# An antibody Fv against a DUF3225 protein

The target, a DUF3225 domain-containing protein from Rhodocyclales: MPINDERMCAEVSKASDRYEAALLVNDLAVLDELFWKDGRVERVNASDEQVGIDTIRAFRAARPLRGLARERLARRIVCFGTHSATVNIVFRRSVDGRIGRQSQTWVRFGTDWRIVFAHISYRE

The starting Fv: VH: EVQLQQSGPELVQPGASVKISCKTSGYFKLEIKIHWVKQSHGKSLEWIGGIETGNGKTSYKQSFKDKATLTVDKSSSTAYMELNSLTSEDSAVYYCATIGFKYWGQGTLVTVSA VL: DILLTQSPAILSVSPGERVSFSCRASQSVGKKLHWFQQRINGSPRLLIEYTNRRASGIPSRFSGSGSGTDFTLTINSVESEDIADYYCQQSKSSSLTFGSGTKLEIK

In silico complex, binder last:
Amino acid sequence: MPINDERMCAEVSKASDRYEAALLVNDLAVLDELFWKDGRVERVNASDEQVGIDTIRAFRAARPLRGLARERLARRIVCFGTHSATVNIVFRRSVDGRIGRQSQTWVRFGTDWRIVFAHISYRE
Amino acid sequence: EVQLQQSGPELVQPGASVKISCKTSGYFKLEIKIHWVKQSHGKSLEWIGGIETGNGKTSYKQSFKDKATLTVDKSSSTAYMELNSLTSEDSAVYYCATIGFKYWGQGTLVTVSA
Amino acid sequence: DILLTQSPAILSVSPGERVSFSCRASQSVGKKLHWFQQRINGSPRLLIEYTNRRASGIPSRFSGSGSGTDFTLTINSVESEDIADYYCQQSKSSSLTFGSGTKLEIK
Repeated sequence: MPINDERMCAEVSKASDRYEAALLVNDLAVLDELFWKDGRVERVNASDEQVGIDTIRAFRAARPLRGLARERLARRIVCFGTHSATVNIVFRRSVDGRIGRQSQTWVRFGTDWRIVFAHISYRE
Repeated sequence: EVQLQQSGPELVQPGASVKISCKTSGYFKLEIKIHWVKQSHGKSLEWIGGIETGNGKTSYKQSFKDKATLTVDKSSSTAYMELNSLTSEDSAVYYCATIGFKYWGQGTLVTVSA
Repeated sequence: DILLTQSPAILSVSPGERVSFSCRASQSVGKKLHWFQQRINGSPRLLIEYTNRRASGIPSRFSGSGSGTDFTLTINSVESEDIADYYCQQSKSSSLTFGSGTKLEIK
């Protein structure tokens, strides 16, 4: 199994860039495109858990736009074969400077990469 | 944890160029922004510019745009700064730093001798 | 460029004393003001980010305060290992700048 195949990493990097751009403005259409449309997809943090695409859609529709700004400080992508990847991001929230970490599992469905799991945490 | 290892000291003649390296600790391609900072002897820190290792995008302080050139070699996880047309005013310790200036290299002394 | 003026240039205090470092910005930087320590022959070390957030591993005797244009770094009880130069830095502008520095001496 190839690790960090150059083409796969480039595809995941591009998908991750689209996700981050869409996140900053809560672009619901792009965010929905990039998540696995299944009842088993998860998005979690220390205080909240969203299981299933319908739950994630409801969360995003209710989300206020204020306070979304953040600066990416680091990103690490590891691709496994041609169908799965992990993306780990360190970021800083613009509103209060708090450092956060986001870990994502991406899976390739046909030619499309989608997030199947995401975890967000913050440093105190 | 990120470690930044810089190249060793340089003794160069006026008018020459020098290229300083900053290698990230790494077995994985880490996409970060590498900042470069100048410190002349006994003086404050001066930001030169930065480079994003993922896409090579650069930014420069205006006063350094014609002095410094920032590049990255993705295959070796190494960022470079080239200083051209050296004068005695370029003699300084040069640092690389990353992840919001949390991690710093050990510094590279550049001495431009008459 | 946003000018950061640090005062005084030199602080001389006894061990155990409380000391404060001043940084004034030529225009508002909001909360995007950061503090660094540099010991002799060492690289700069991040102490405080975003006005008042201590970086990982920084002792609780260090604290920061301020907003807009006036900022303060405080060491509640100075220790001999705190002998160093201290710099503020702003990240509000894409052209980052550092202050002129304050040297801390122990009597």

The site lay mainly on target strands rich in arginine, including R75, R76, R92 and R123, with nonpolar surface at L73, A74 and V78. Binder residues are marked HC (heavy chain) or LC (light chain) and numbered sequentially along each chain; unmarked residues belong to the target.

At the start, CDR-H1 ran alongside A74 to V78, CDR-H3 reached L73, and CDR-L2 faced R92 and D96 to R98. Nothing was measured in a lab: structures and outcomes alike were computed. Each step added mutations to the best design so far.

## CDR-H1 and the charged surface around R92

Step 1, HC F28N with LC R53Y, was predicted to bind far worse than the start. The phenylalanine had rested on R76 and V78, and the binder's arginine against the similarly charged R98. The variant could not be placed reliably on the target, so any relief of repulsion apparently failed to offset what was lost.

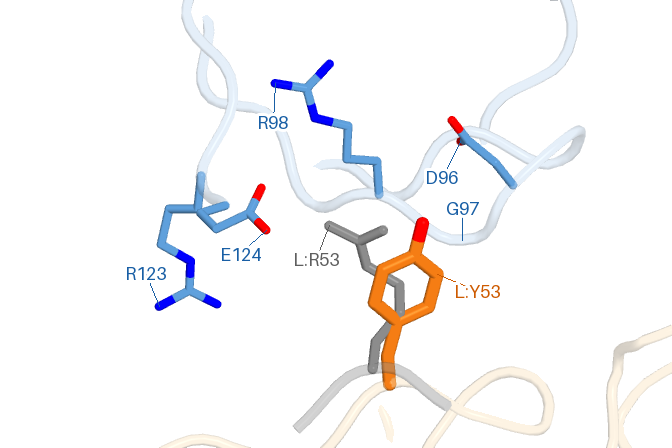
LC R53Y near D96, G97, R98, R123 and E124, with the old side chain gray, the new one orange and target residues blue. Here and below, any dashes link polar atoms that lie close in one sampled model; the text follows the consensus of the predictions, so the two can differ.

Step 2 combined HC G100E and LC S56D and gave a better predicted binder. Both original residues had only grazed the target. HC E100 now packed on L73 and formed a salt bridge with R92, despite lying near the acidic E71, while LC D56 paired with R123. LC Y50 lost its packing on D96 and G97. Matching carboxylates to arginines probably explained the gain, though neither mutation was tested alone. Both were carried forward.

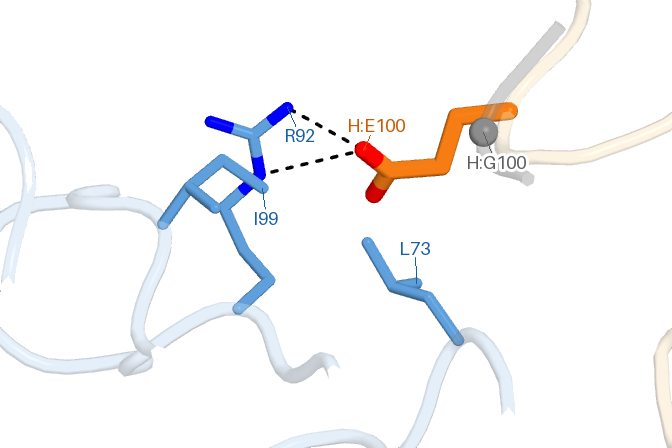
HC G100E with target L73, R92 and I99.

With HC E100V and LC D56Y, the step 3 variant was expected to be a much weaker binder. It lacked the carboxylates for both new salt bridges, and no dependable pose emerged. This suggested that charge, rather than added bulk, mattered at one or both positions.

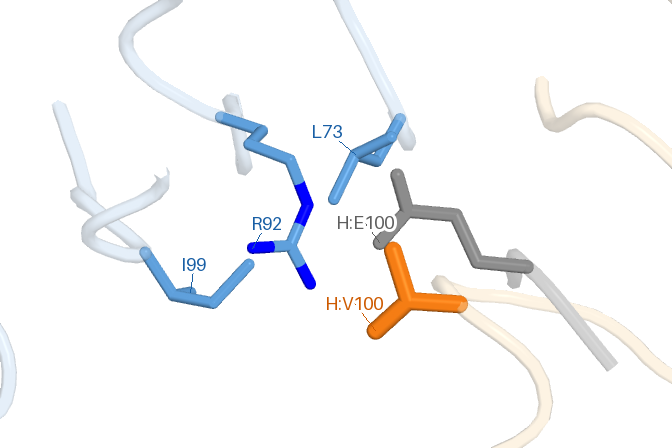
HC E100V beside target L73, R92 and I99.

In step 4, HC I99F and LC Y50R made a far poorer predicted binder. The isoleucine had merely brushed L73 and A74, whereas phenylalanine packed on both and on V90. LC position 50, however, traded packing on R92 for packing on G97. A positive charge among target arginines may have been costly, or the larger HC ring may have fitted poorly despite its contacts.

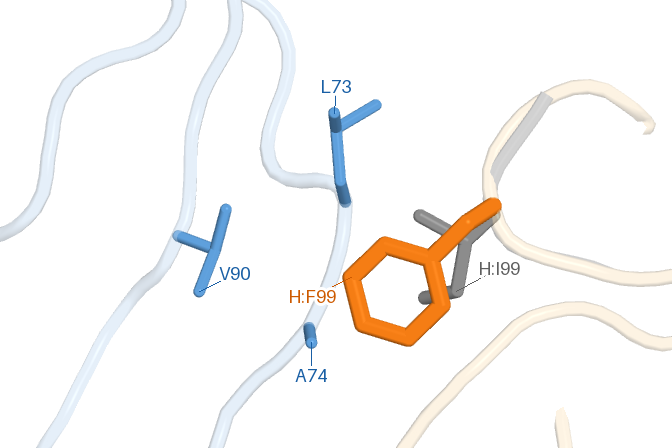
HC I99F with L73, A74 and V90.

Step 5 introduced HC L30I and LC R53Y, and the design was predicted to bind worse. Isoleucine settled against A74 and R76, which leucine had scarcely reached in the preceding model. LC R53 had hydrogen-bonded to the D96 backbone and leaned on G97 and R98, but tyrosine kept no consistent contact. That loss plausibly outweighed the new packing.

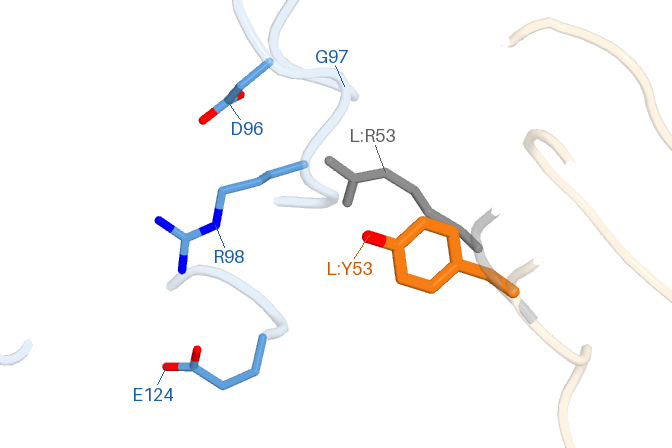
LC R53Y near D96, G97, R98 and E124.

## CDR-H1 along the target strand, and CDR-L2

Step 6, HC K29P with HC I32V, was expected to yield a stronger binder. Local contacts did not explain it: HC position 29 still only skimmed N4, R75 and R76, and HC position 32 still packed on A74. Nearby, though, HC F28 gained packing on I3, R76 and V78 relative to the preceding model. A rigid proline, a smaller valine or both may have helped the loop settle. These mutations joined the best design so far.

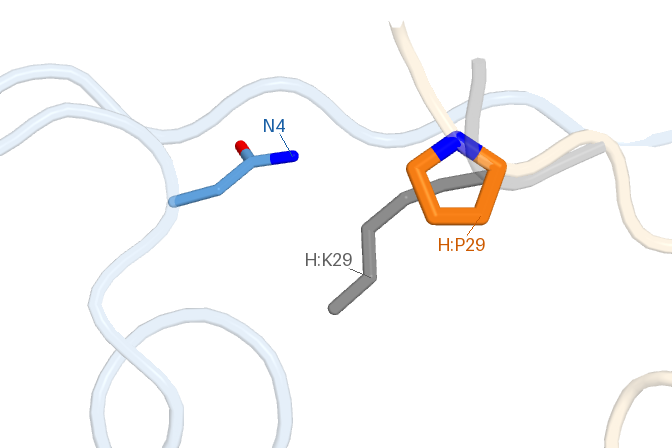
HC K29P beside N4.

HC F28Y and LC Y50E, in step 7, produced a poorer predicted binder. HC Y28 kept R76 and V78 but lost the phenylalanine's contacts with I3 and N4, perhaps because its hydroxyl was hard to accommodate. LC E50 lay against R92, as tyrosine had, without forming a salt bridge. Opposite charges did not guarantee a pairing.

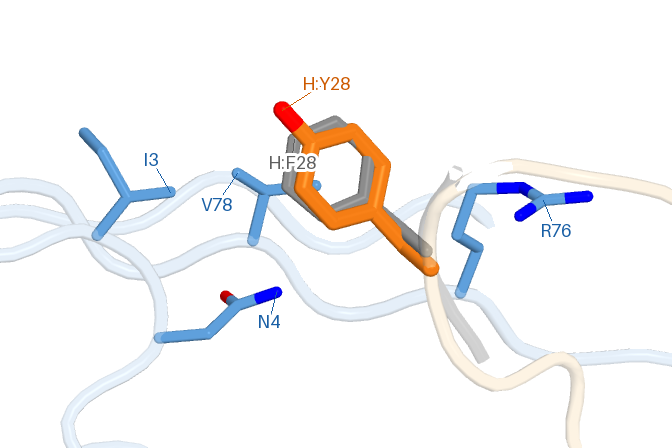
HC F28Y with I3, N4, R76 and V78.

Step 8 paired the reversion HC V32I with LC N52S and was predicted to bind worse. Either HC residue packed on A74, and neither LC residue steadily met the target. Yet HC F28 lost I3 and N4. This hinted that extra bulk at HC position 32 shifted the loop, although an indirect LC effect remained possible.

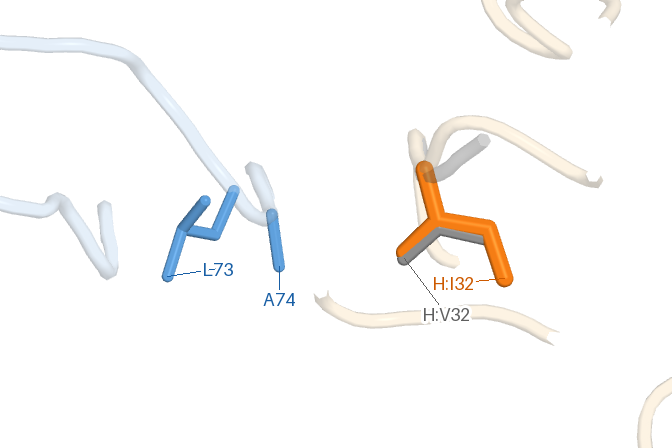
HC V32I beside L73 and A74.

In step 9, HC F28L and LC Y50H were expected to make a much weaker binder. HC F28 had spanned I3, N4, R76 and V78, and LC Y50 had lain against R92. The smaller replacements may have covered these surfaces less well, but there was no trustworthy pose to inspect.

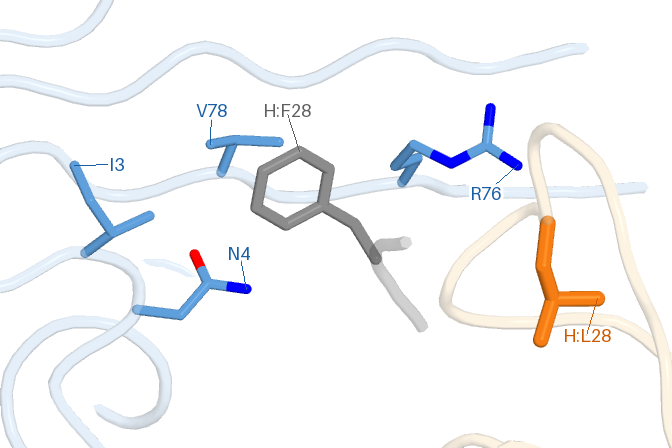
HC F28L, laid onto the earlier design's pose, with I3, N4, R76 and V78.

Step 10, HC F28T with HC E31Y, gave a far poorer predicted binder. HC E31 had held R75 through a backbone-to-backbone hydrogen bond, packing and a salt bridge. Tyrosine could not supply that charge, and threonine offered little of the phenylalanine's surface. The variant's placement was uncertain, probably because two anchors of one loop changed together.

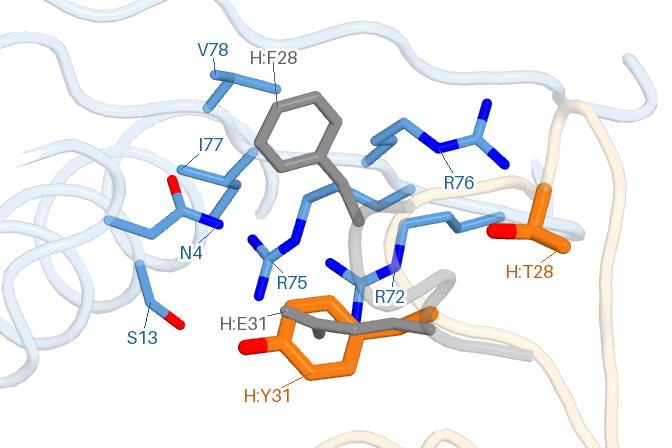
HC E31Y and HC F28T, laid onto the earlier design's pose, with N4, S13, R72, R75, R76, I77 and V78.

The step 11 design, carrying HC F28Y and HC L30I, was predicted to bind worse. Of the phenylalanine's partners, tyrosine retained only R76, while HC position 30 moved its packing from R76 to A74. As in step 7, tyrosine came with a loss of I3 and N4, pointing to a preference for the plain ring.

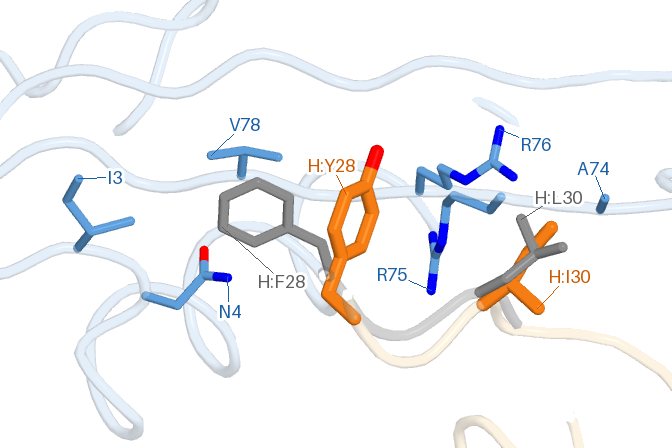
HC F28Y and HC L30I with I3, N4, A74, R75, R76 and V78.

Step 12 tried HC F28L with LC Y50L, a far poorer predicted binder. Leucine kept both positions hydrophobic but removed the flat rings that had met R76 and R92, and no reliable complex resulted. Aromatic faces often suit arginine, so hydrophobicity alone may have been insufficient.

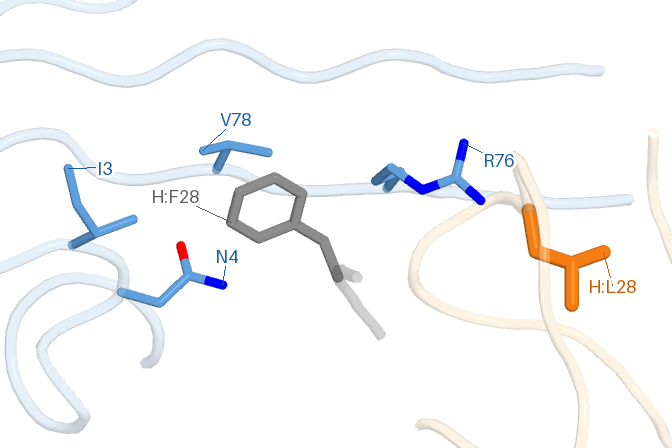
HC F28L, overlaid on the earlier design's pose, near I3, N4, R76 and V78.

## The salt bridges and their neighbours

After HC E100R and LC D56E in step 13, the Fv was expected to be a much weaker binder. The first mutation reversed the charge facing R92, and the second lengthened the acid paired with R123. Repulsion from R92 seemed the likelier cause, but the mutations were not separated and the pose was unresolved.

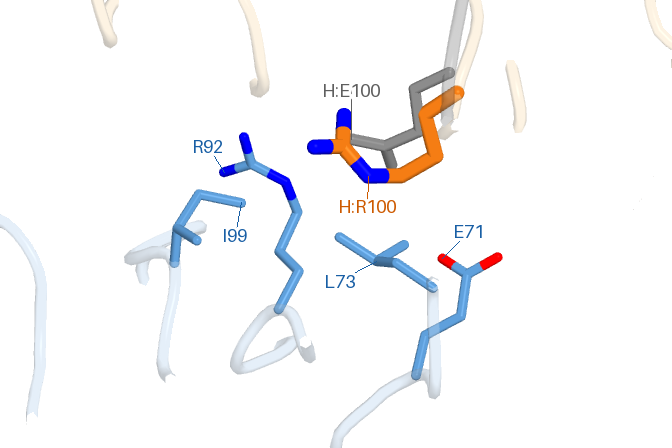
HC E100R with target E71, L73, R92 and I99.

Step 14 brought HC F28L and HC E31D and was predicted to bind far worse. Aspartate preserved the glutamate's backbone hydrogen bond, packing and salt bridge with R75. Leucine kept R76 but gave up I3, N4 and V78. The contacts therefore implicated the missing ring, without excluding a cost from the shorter acid.

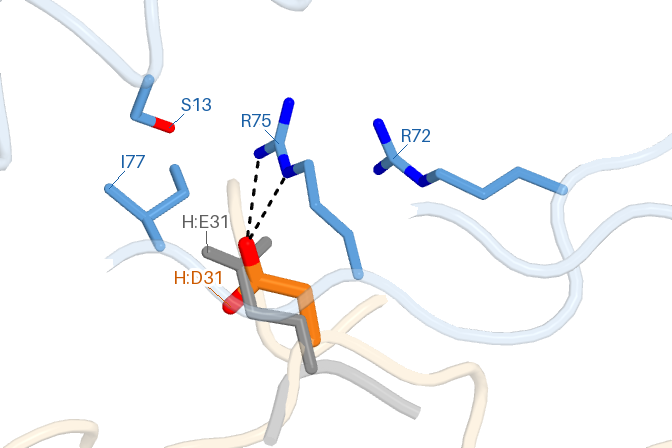
HC E31D with S13, R72, R75 and I77.

HC P29D and LC R53S made the step 15 design a poorer predicted binder. Aspartate gained a hydrogen bond to N4, which proline had hardly reached. However, HC F28 lost its packing on I3, N4 and R76, while gaining a backbone hydrogen bond to R76. Serine also lost the arginine's contacts with D96 and G97. The new hydrogen bonds apparently did not compensate.

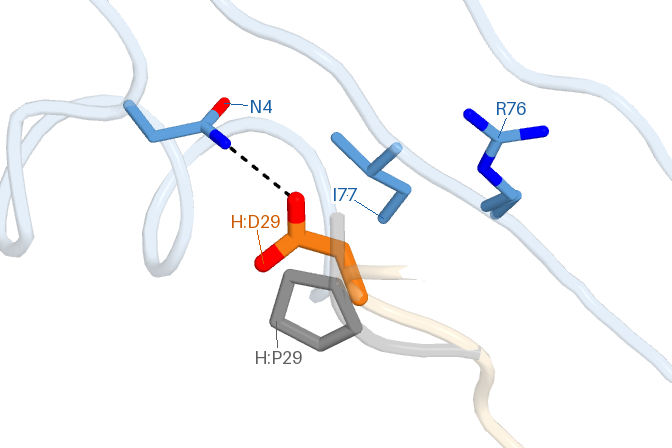
HC P29D near N4, R76 and I77.

In step 16, HC L30D with LC R53W was expected to give a much weaker binder. Leucine had packed on R76, and LC R53 had bonded to the D96 backbone. With no credible pose, the cause stayed open: the short acid may have sacrificed packing, or tryptophan may have been unsuited to the D96 loop.

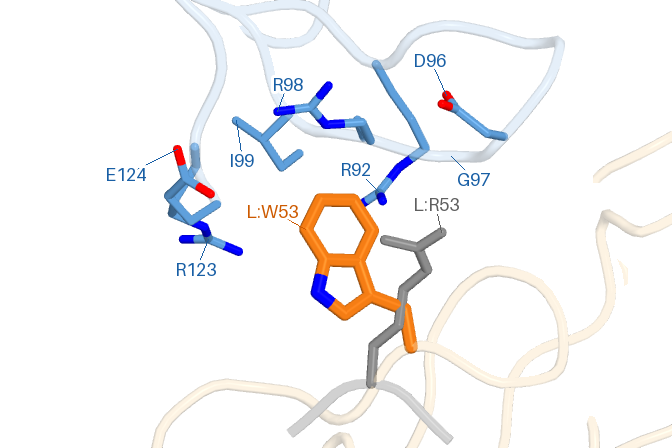
LC R53W with target R92, D96, G97, R98, I99, R123 and E124.

Step 17, HC F28H with HC E31F, was predicted to bind far worse. It put a smaller, more polar ring where phenylalanine had met I3 and V78, and removed the charge paired with R75. Either could have contributed, and the model offered no convincing arrangement to distinguish them.

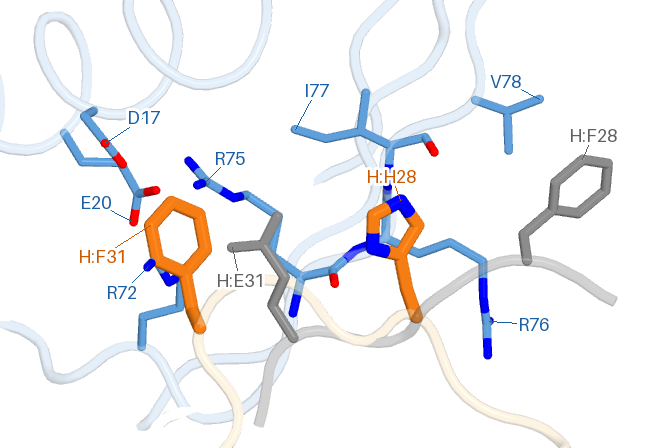
HC E31F and HC F28H, laid onto the earlier design's pose, with D17, E20, R72, R75, R76, I77 and V78.

## The whole interface

The best design overall came from step 6 and carried HC K29P, HC I32V, HC G100E and LC S56D. It was a far better predicted binder than the start, with moderate confidence in its modelled interface.

Its sequence: VH: EVQLQQSGPELVQPGASVKISCKTSGYFPLEVKIHWVKQSHGKSLEWIGGIETGNGKTSYKQSFKDKATLTVDKSSSTAYMELNSLTSEDSAVYYCATIEFKYWGQGTLVTVSA VL: DILLTQSPAILSVSPGERVSFSCRASQSVGKKLHWFQQRINGSPRLLIEYTNRRADGIPSRFSGSGSGTDFTLTINSVESEDIADYYCQQSKSSSLTFGSGTKLEIK

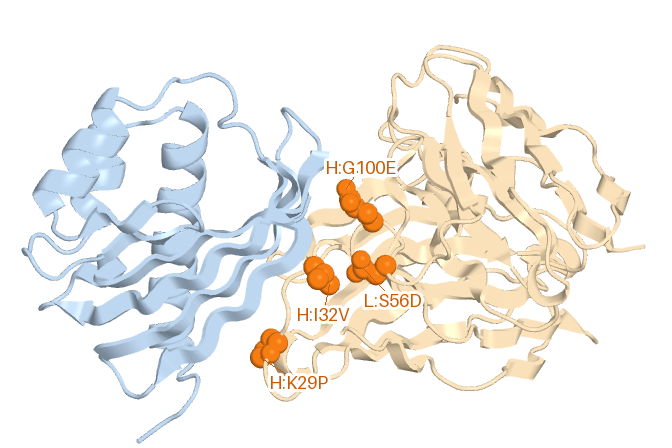
The whole final complex, with the target pale blue, the binder pale orange and side chains that differ from the start as orange spheres.

The predictions favored acids that formed salt bridges with target arginines: HC E31 with R75, HC E100 and the unvaried LC E49 with R92, and LC D56 with R123. In CDR-H1 they favored phenylalanine at HC position 28, reaching I3, N4, R76 and V78, together with proline at 29, leucine at 30 and a compact valine at 32. HC I99 supplied nonpolar packing on L73, LC Y50 an aromatic face for R92, and LC R53 a long hydrogen-bond donor for the D96 backbone.

Because mutations came in pairs, these individual preferences remained inferences. The predictions argued against replacing HC F28, LC Y50 or LC R53, enlarging HC V32, and removing or reversing the charges that met the target's arginines.